# Mutating a minibinder against a TetR family regulator

Target, a TetR family transcriptional regulator from Pseudomonadota: MSKKGDQRREAIVAAAARLFWERGFSATSIADIAGGADVPQGNMFYYFRTKAELAQAVADVFVEGTQSLVTEAEAASPDPRERIRFLLRRLGQSNRSRVDNGCPISAAVRDFRRTVPEASARAGQSFELLVSFIARELQKTGPRPSIAMARARAVVIEWQGGIALAHAFNDMTVLAESLRRAERSLQIGS

Starting binder, 64 residues: DDDDYDEFKKLLKKFFKAVDKDGDDETKEAKKLRKKMFKLAKENGFPSRKAYKMLFMLGIKPED

Predicted complex (target, then binder):
Amino acid sequence: MSKKGDQRREAIVAAAARLFWERGFSATSIADIAGGADVPQGNMFYYFRTKAELAQAVADVFVEGTQSLVTEAEAASPDPRERIRFLLRRLGQSNRSRVDNGCPISAAVRDFRRTVPEASARAGQSFELLVSFIARELQKTGPRPSIAMARARAVVIEWQGGIALAHAFNDMTVLAESLRRAERSLQIGS
Amino acid sequence: DDDDYDEFKKLLKKFFKAVDKDGDDETKEAKKLRKKMFKLAKENGFPSRKAYKMLFMLGIKPED
Repeated sequence: MSKKGDQRREAIVAAAARLFWERGFSATSIADIAGGADVPQGNMFYYFRTKAELAQAVADVFVEGTQSLVTEAEAASPDPRERIRFLLRRLGQSNRSRVDNGCPISAAVRDFRRTVPEASARAGQSFELLVSFIARELQKTGPRPSIAMARARAVVIEWQGGIALAHAFNDMTVLAESLRRAERSLQIGS
Repeated sequence: DDDDYDEFKKLLKKFFKAVDKDGDDETKEAKKLRKKMFKLAKENGFPSRKAYKMLFMLGIKPED
């Protein structure tokens, strides 16, 4: 596929990711996505034939974006504690869109589960990447692997719960408070 | 390609600093930085960059 064709494909995927998140997977048609990507509807079949193919591409966006964030956290400092803090500050930043719509990753996991279970599983790998990264870095600070894993999972639970309740309560401060609790629970000191 | 990603990372860092300072990602400054990040990604091959994927996983969407 040419460079121009790759750019058009990614524009379609970006439109799909946004519309699936904002409107829901079931409520979004291929025609809606074509309009959102500013692509003639007749050209969509050159890139994607089904909504299931788009779901898979969207799941890849979340995994690849998460891997890029992890890579940036690894580069941010030689200190494992600072790497974790870098990550948490990105995940917990004030974000009106997540308050309005909830987490885009968990929405994809939920919405794809019934009709495109492989895309649902793929999107969920974003959470696995985050847990694995936090556990690996935390283990360097002392805890045994099983303890590091349990604490890393607890952090991701607090993050997801914080988004869910910020969304339910329409209250941006809920997530920030949840992430402060999560950081303390890691026992990485000050 | 790598230079464009480095510029995106600089903008993203500024964006997070502004949002952290204000506790609000809908200020004039935050919106301006968000527009710059998406414009940079679009002008420099947005679909071929990791930038938009990171923005979407973080729940950062283009300004209307």

The site was largely helical. Binder helix 3 lay along the target from Val61 to Leu69, while helix 1 reached target Glu72, Arg90 and Gln93. Two binder loops met the target's Ser94 to Ser97 stretch.

All structures and binding effects here came from computation, not experiment. Each variant was built on, and compared with, the best design so far, called the parent.

## 1. p.Lys50Pro

Binder Lys50, in helix 3, rested against target Ser68. With proline there, predicted affinity was far higher, and the variant became the parent.

Pro50 made a backbone hydrogen bond to target Ser68. Helix 1 lost its polar bonds to target Glu72, while binder Asp20 gained contacts with target Arg89 and Gln93. Proline restricts the backbone and suits the start of a helix, so it may have favored a better seating.

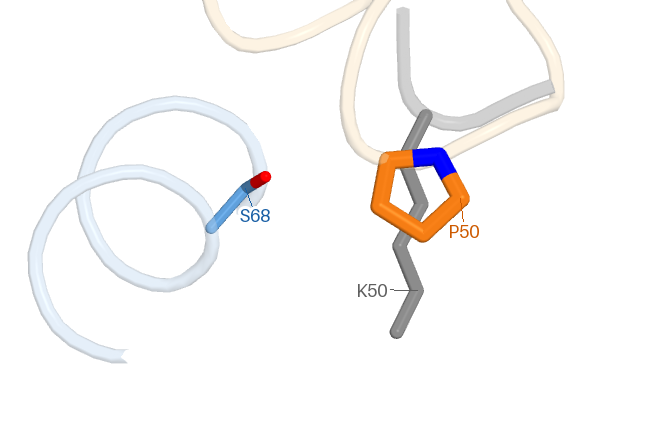
Binder p.Lys50Pro beside target Ser68, with the old side chain gray, the new one orange and the target blue. Here and below, any dashes link polar atoms that lie close in one sampled model; the text follows the consensus of the predictions, so the two can differ.

## 2. p.Ala51Arg + p.Met57Leu

In helix 3, binder Ala51 grazed target Ser68, and Met57 packed against target Gly65, Thr66, Leu69 and Ile105. The variant was predicted to bind far worse and was dropped.

No reliable pose emerged, so contacts could not explain the loss or assign it to either mutation.

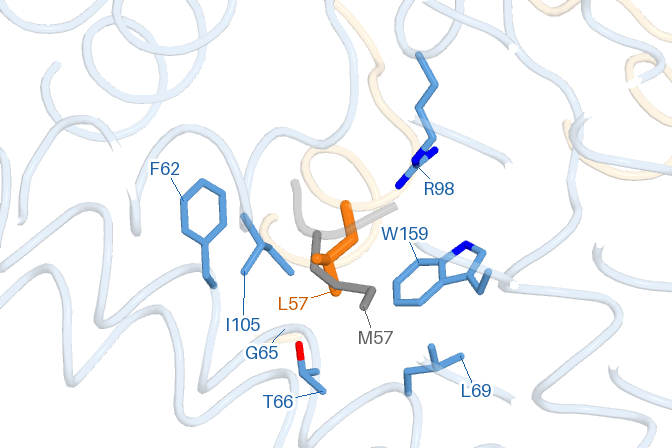
Binder p.Met57Leu with target Gly65, Thr66, Leu69 and Ile105.

## 3. p.Met57Phe

Binder Met57, nestled against target Gly65, Thr66, Leu69 and Ile105, was now changed alone. Predicted affinity was lower, so the parent stayed.

Phe57 kept those neighbors and also reached target Leu91, Ser126, Leu130 and Trp159. The added contacts brought no net benefit, perhaps because a rigid ring fitted this pocket less comfortably than flexible methionine.

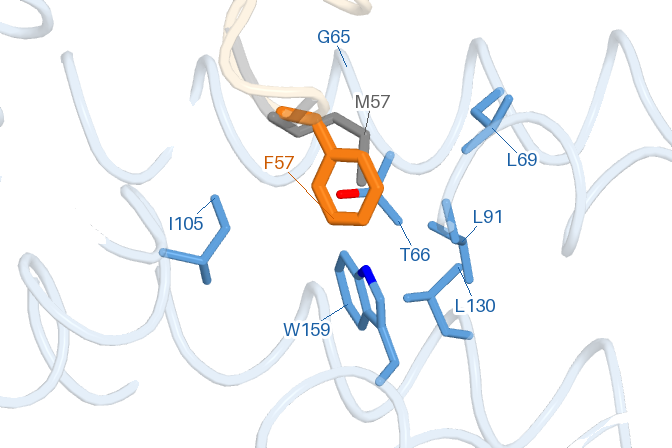
Binder p.Met57Phe among target Leu69, Leu91, Ile105, Leu130 and Trp159.

## 4. p.Phe16Asp + p.Gly45Thr

Binder Phe16, in helix 1, lay against target Arg90 and made a backbone hydrogen bond to Gln93. Binder loop residue Gly45 skimmed target Gln7. This pair was discarded, with far lower predicted affinity.

Asp16 formed salt bridges with target Arg89 and Arg90, and Thr45 found no lasting partner. However, binder Val19 and Gly23 lost hold of target Ser94. The new bridges may not have repaid that shift, though either mutation could have caused it.

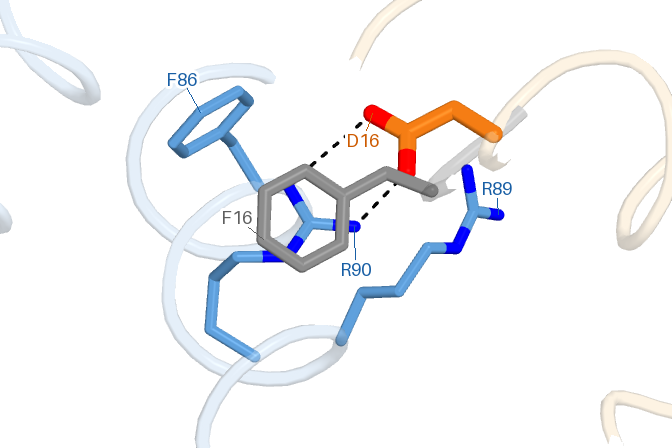
Binder p.Phe16Asp near target Phe86, Arg89 and Arg90, with the old binder overlaid on the new pose.

## 5. p.Asp25Asn + p.Asp64Ser

Binder loop residue Asp25 touched target Ser94 and Asn95 and hydrogen-bonded to the Arg96 backbone. The binder's terminal Asp64 sat near like-charged target Glu22. Neutralizing both gave far lower predicted affinity, and neither mutation was kept.

Asn25 bonded backbone to backbone with target Ser94 but lost the Arg96 bond, while Ser64 had no stable contact. A carboxylate accepts backbone hydrogen bonds well, making the loss of Asp25 the likelier cause.

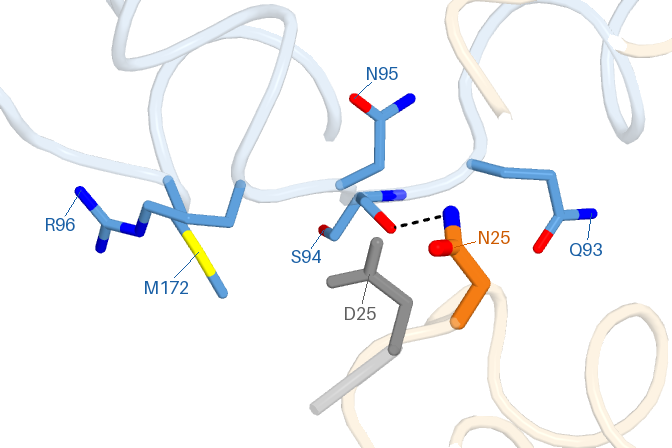
Binder p.Asp25Asn beside target Ser94, Asn95 and Arg96.

## 6. p.Asp20Glu + p.Pro47Tyr

Binder Asp20, in helix 1, touched target Arg89 and hydrogen-bonded to Gln93. Binder loop residue Pro47 met target Glu10 and Ala14. Predicted to bind better, this variant became the parent.

Glu20 formed a salt bridge with target Arg89, Tyr47 covered target Glu10, Ala11 and Ala14, and binder Asn44 gained a backbone hydrogen bond to target Gln7. The longer acid, the broad ring over small alanines, or both may have helped.

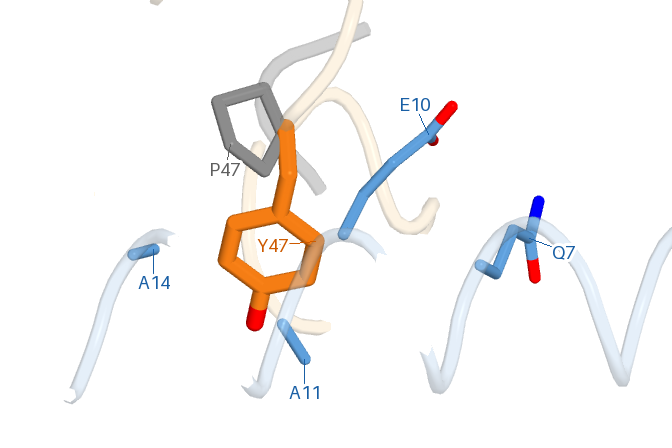
Binder p.Pro47Tyr with target Gln7, Glu10, Ala11 and Ala14.

## 7. p.Gly23Ser + p.Lys61Arg

In the binder's loops, Gly23 made a backbone hydrogen bond to target Ser94, while Lys61 touched target Arg18 and Ser97 and paired with Glu22. The parent remained, because the variant was predicted to bind far worse.

Arg61 kept the salt bridge and hydrogen-bonded to target Ser97, but binder Val19, Ser23 and Asp25 all lacked the parent's contacts with target Ser94. The turn at position 23 may have needed glycine's backbone freedom.

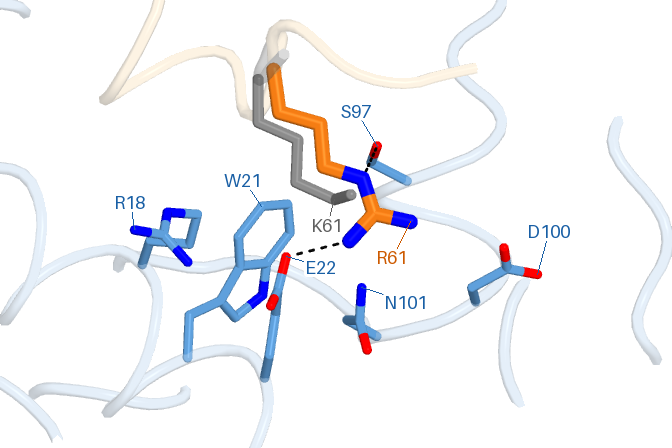
Binder p.Lys61Arg near target Arg18, Trp21, Glu22 and Ser97.

## 8. p.Ser48Gly + p.Phe56Ile

Binder loop residue Ser48 leaned on target Glu10, and Phe56, in binder helix 3, contacted target Ala14, Ala17, Val61 and Phe62. Predicted affinity was higher, and both mutations were carried forward.

Gly48 only brushed target Glu10, and Ile56 retained its predecessor's neighbors except Ala17. Binder Met54 now reached target Gly65, and binder Met57 reached target Phe62. Less bulk may have let helix 3 settle, although neither mutation was tested alone.

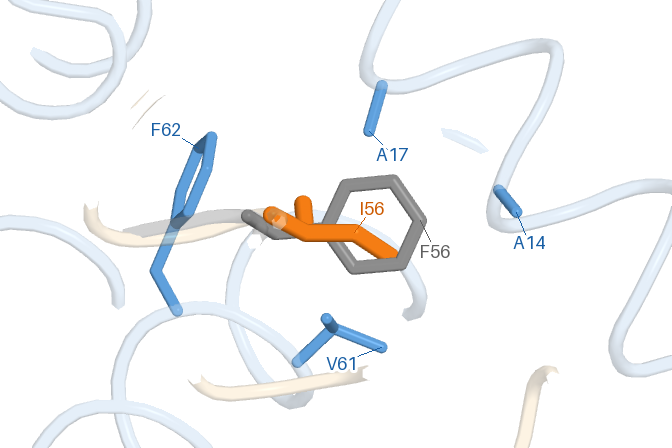
Binder p.Phe56Ile among target Ala14, Ala17, Val61 and Phe62.

## 9. p.Lys61Arg

Binder Lys61 touched target Arg18 and formed a salt bridge with Glu22. On its own, arginine left predicted affinity about the same and was not adopted.

Arg61 preserved the bridge and hydrogen-bonded to target Ser97, a gain possibly offset by like-charged target Arg18 nearby. This pointed to p.Gly23Ser as the problem in variant 7, albeit on a different parent.

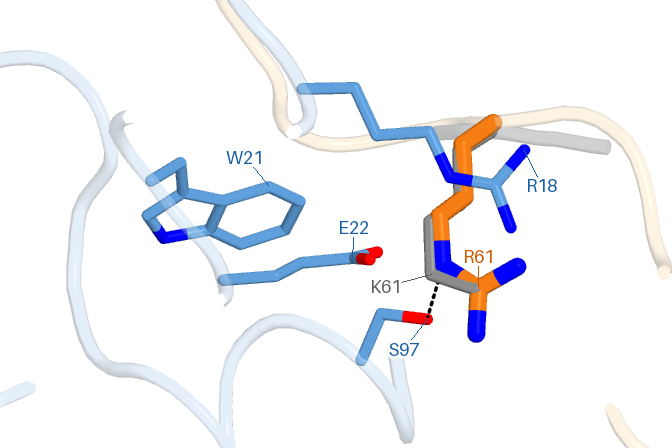
Binder p.Lys61Arg with target Arg18, Trp21, Glu22 and Ser97.

## 10. p.Phe16Val + p.Asn44His

Binder Phe16 packed against target Arg90 and Gln93, while Asn44, in binder helix 2, bonded through its backbone to target Gln7. The variant was predicted to bind about as well as the parent, which stayed.

Val16 still touched target Arg90, and both positions kept their backbone hydrogen bonds. Such bonds need no particular side chain, which may explain the tolerance.

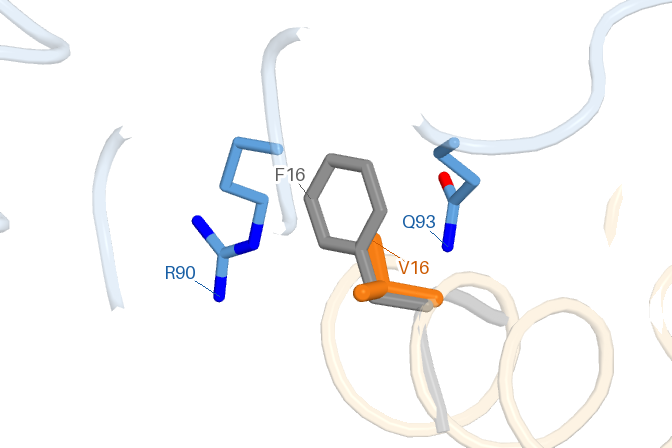
Binder p.Phe16Val beside target Arg90 and Gln93.

## 11. p.Tyr47Ile + p.Gly59Asn

Binder Tyr47 covered target Glu10, Ala11 and Ala14, and binder loop residue Gly59 made a backbone hydrogen bond to target Asn95. Predicted affinity fell sharply, and the pair was set aside.

Ile47 no longer reached target Ala14. Asn59 kept its backbone bond, met target Trp21 and Pro104, and hydrogen-bonded to Arg98, but binder Met54 left target Gly65. Crowding at position 59 or loss of the tyrosine ring could have been responsible.

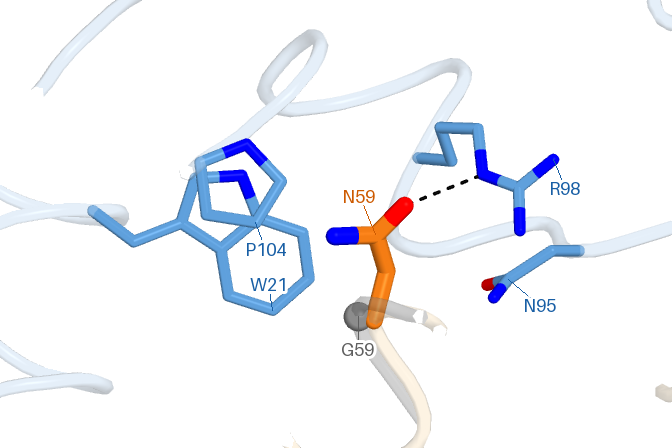
Binder p.Gly59Asn among target Trp21, Asn95, Arg98 and Pro104.

## 12. p.Glu26Arg + p.Ile56Ala

Binder loop residue Glu26 rested on target Arg96, and binder Ile56 on target Ala14, Val61 and Phe62. Little changed in predicted affinity, so the parent was retained.

Arg26 still touched target Arg96, while Ala56 made only glancing contacts. Unless the effects cancelled, neither the charge at 26 nor the bulk at 56 mattered much.

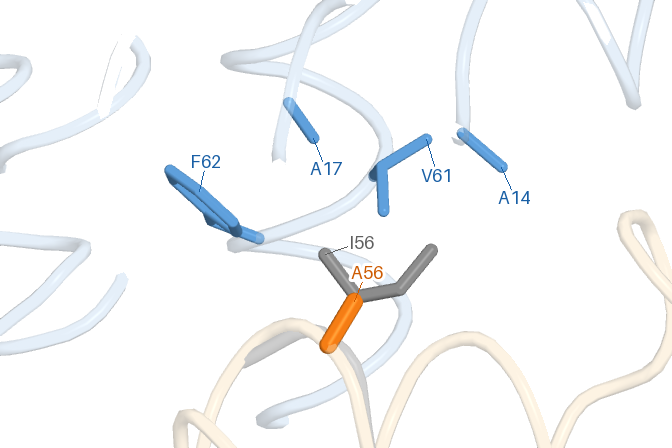
Binder p.Ile56Ala with target Ala14, Ala17, Val61 and Phe62.

## 13. p.Glu20Asp + p.Lys61Glu

Binder Glu20 lay against target Arg89, and binder Lys61 paired with target Glu22. This variant was predicted to bind much like the parent and did not replace it.

Asp20 regained its hydrogen bond to target Gln93. Glu61 sat near like-charged target Glu22 but formed a salt bridge with Arg18, suggesting that this mixed patch could accommodate either charge.

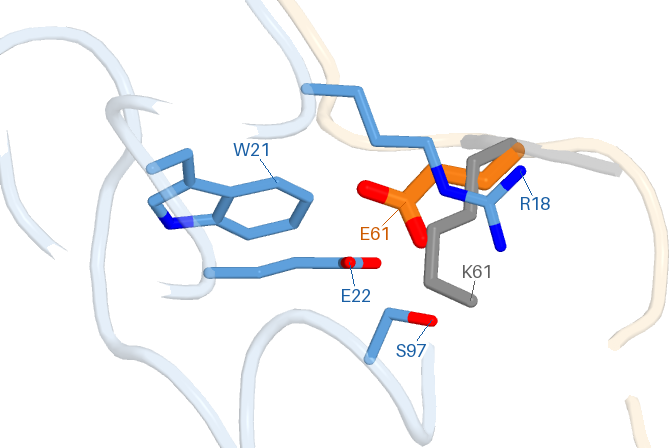
Binder p.Lys61Glu near target Arg18, Trp21 and Glu22.

## 14. p.Phe16Gln + p.Lys61Tyr

Binder Phe16 contacted target Arg90 and Gln93, and binder Lys61 contacted target Arg18 and Glu22. Predicted affinity held roughly level, leaving the parent in place.

Gln16 hydrogen-bonded to target Arg90. Tyr61 lay against target Trp21 and bonded to the Arg18 backbone, possibly making up for the lost salt bridge.

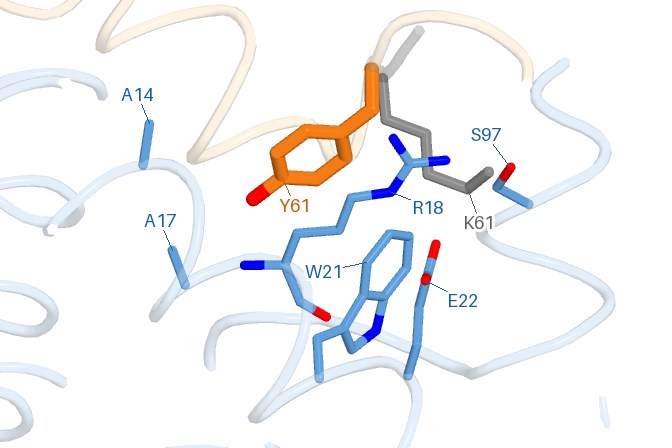
Binder p.Lys61Tyr beside target Arg18, Trp21 and Glu22.

## 15. p.Asp25Tyr + p.Met57Tyr

Binder Asp25 held target Ser94, Asn95 and the Arg96 backbone, while binder Met57 occupied the pocket by target Ile105. With two tyrosines, the variant was predicted to bind far worse and was dropped.

Tyr25 touched only target Arg96, without the hydrogen bond. Tyr57 lost target Phe62 and Leu69, though it gained a backbone bond to Arg98. Given the earlier variants at both positions, each mutation plausibly contributed.

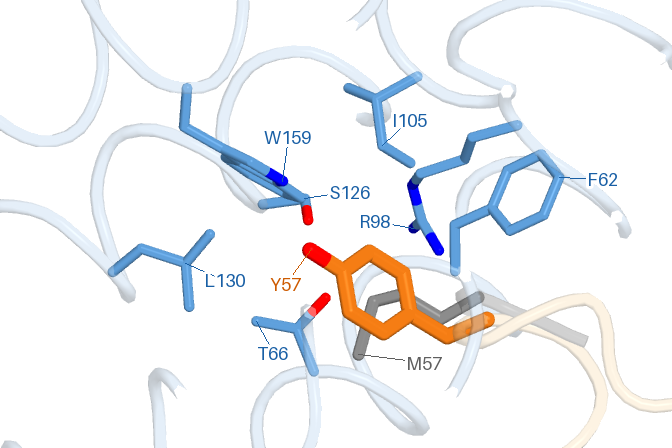
Binder p.Met57Tyr among target Phe62, Thr66, Arg98, Ile105 and Trp159.

## 16. p.Phe16Tyr + p.Lys53Asp

Binder Phe16 met target Arg90 and Gln93. Binder Lys53, in helix 3, touched target Val61 and formed a salt bridge with Glu64. Far lower predicted affinity ruled this pair out.

Tyr16 kept its packing but lost the backbone bond to target Gln93. Asp53 placed a negative charge beside target Glu64, and this switch from attraction to repulsion seemed the likelier cause.

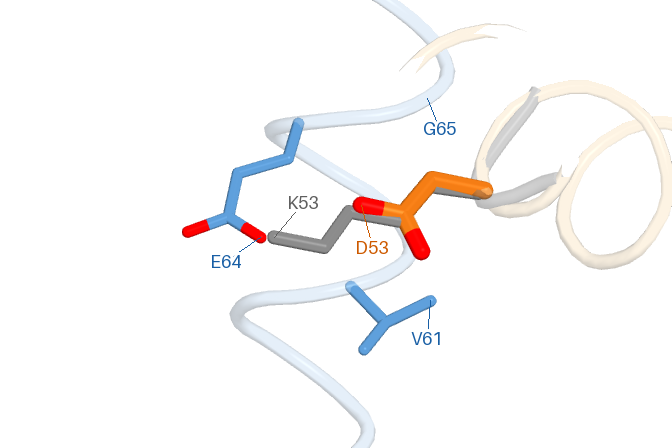
Binder p.Lys53Asp with target Val61, Glu64 and Gly65.

## 17. p.Met57Ala

Binder Met57 packed against target Phe62, Gly65, Thr66, Leu69 and Ile105. Trimming it to alanine left predicted affinity essentially unchanged, and the parent stood.

Ala57 touched only target Gly65, so the contacts did not explain the result. Apparently, leaving this pocket unfilled cost less than inserting an aromatic ring.

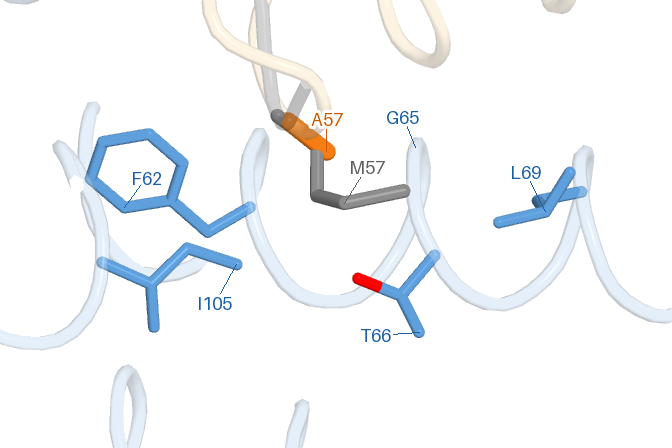
Binder p.Met57Ala beside target Phe62, Gly65, Thr66, Leu69 and Ile105.

## The final design and what the predictions favored

Variant 8 was the best overall and was predicted to bind far better than the starting binder. It carried p.Asp20Glu + p.Pro47Tyr + p.Ser48Gly + p.Lys50Pro + p.Phe56Ile.

Final binder: DDDDYDEFKKLLKKFFKAVEKDGDDETKEAKKLRKKMFKLAKENGFYGRPAYKMLIMLGIKPED

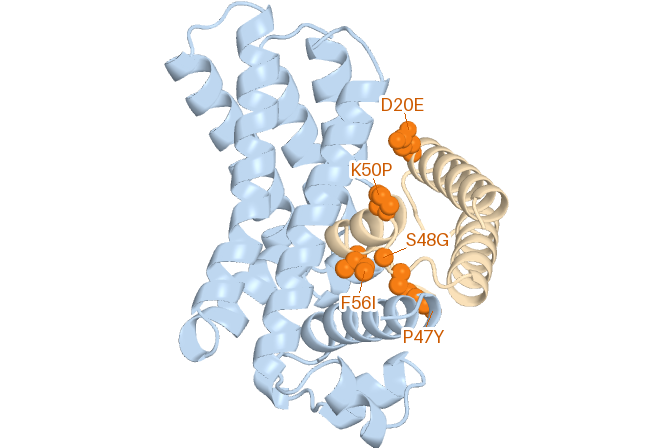
The final complex, with the target pale blue, the binder pale orange and side chains that differ from the start as orange spheres.

The predictions most clearly favored a rigid proline at binder position 50, beside target Ser68. Evidence from paired mutations, which was less certain, supported binder Gly23, Asp25 and Gly59 around the target's Ser94 to Arg96 segment. It also supported a positive side chain at 53 facing target Glu64, tyrosine at 47 over target Ala11 and Ala14, and a modest nonpolar residue at 56.

Binder position 57 accepted methionine or alanine, 20 either acid, 26 either charge, and 61 either charge or tyrosine. Position 16 tolerated phenylalanine, valine or glutamine.

The predictions argued against aromatic rings at 57 and, more tentatively, against acids at 16 or 53, replacing Asp25, or adding side chains at 23 or 59. Overall, they favored a well-seated helix 3 and intact loop hydrogen bonds over simply touching more of the target.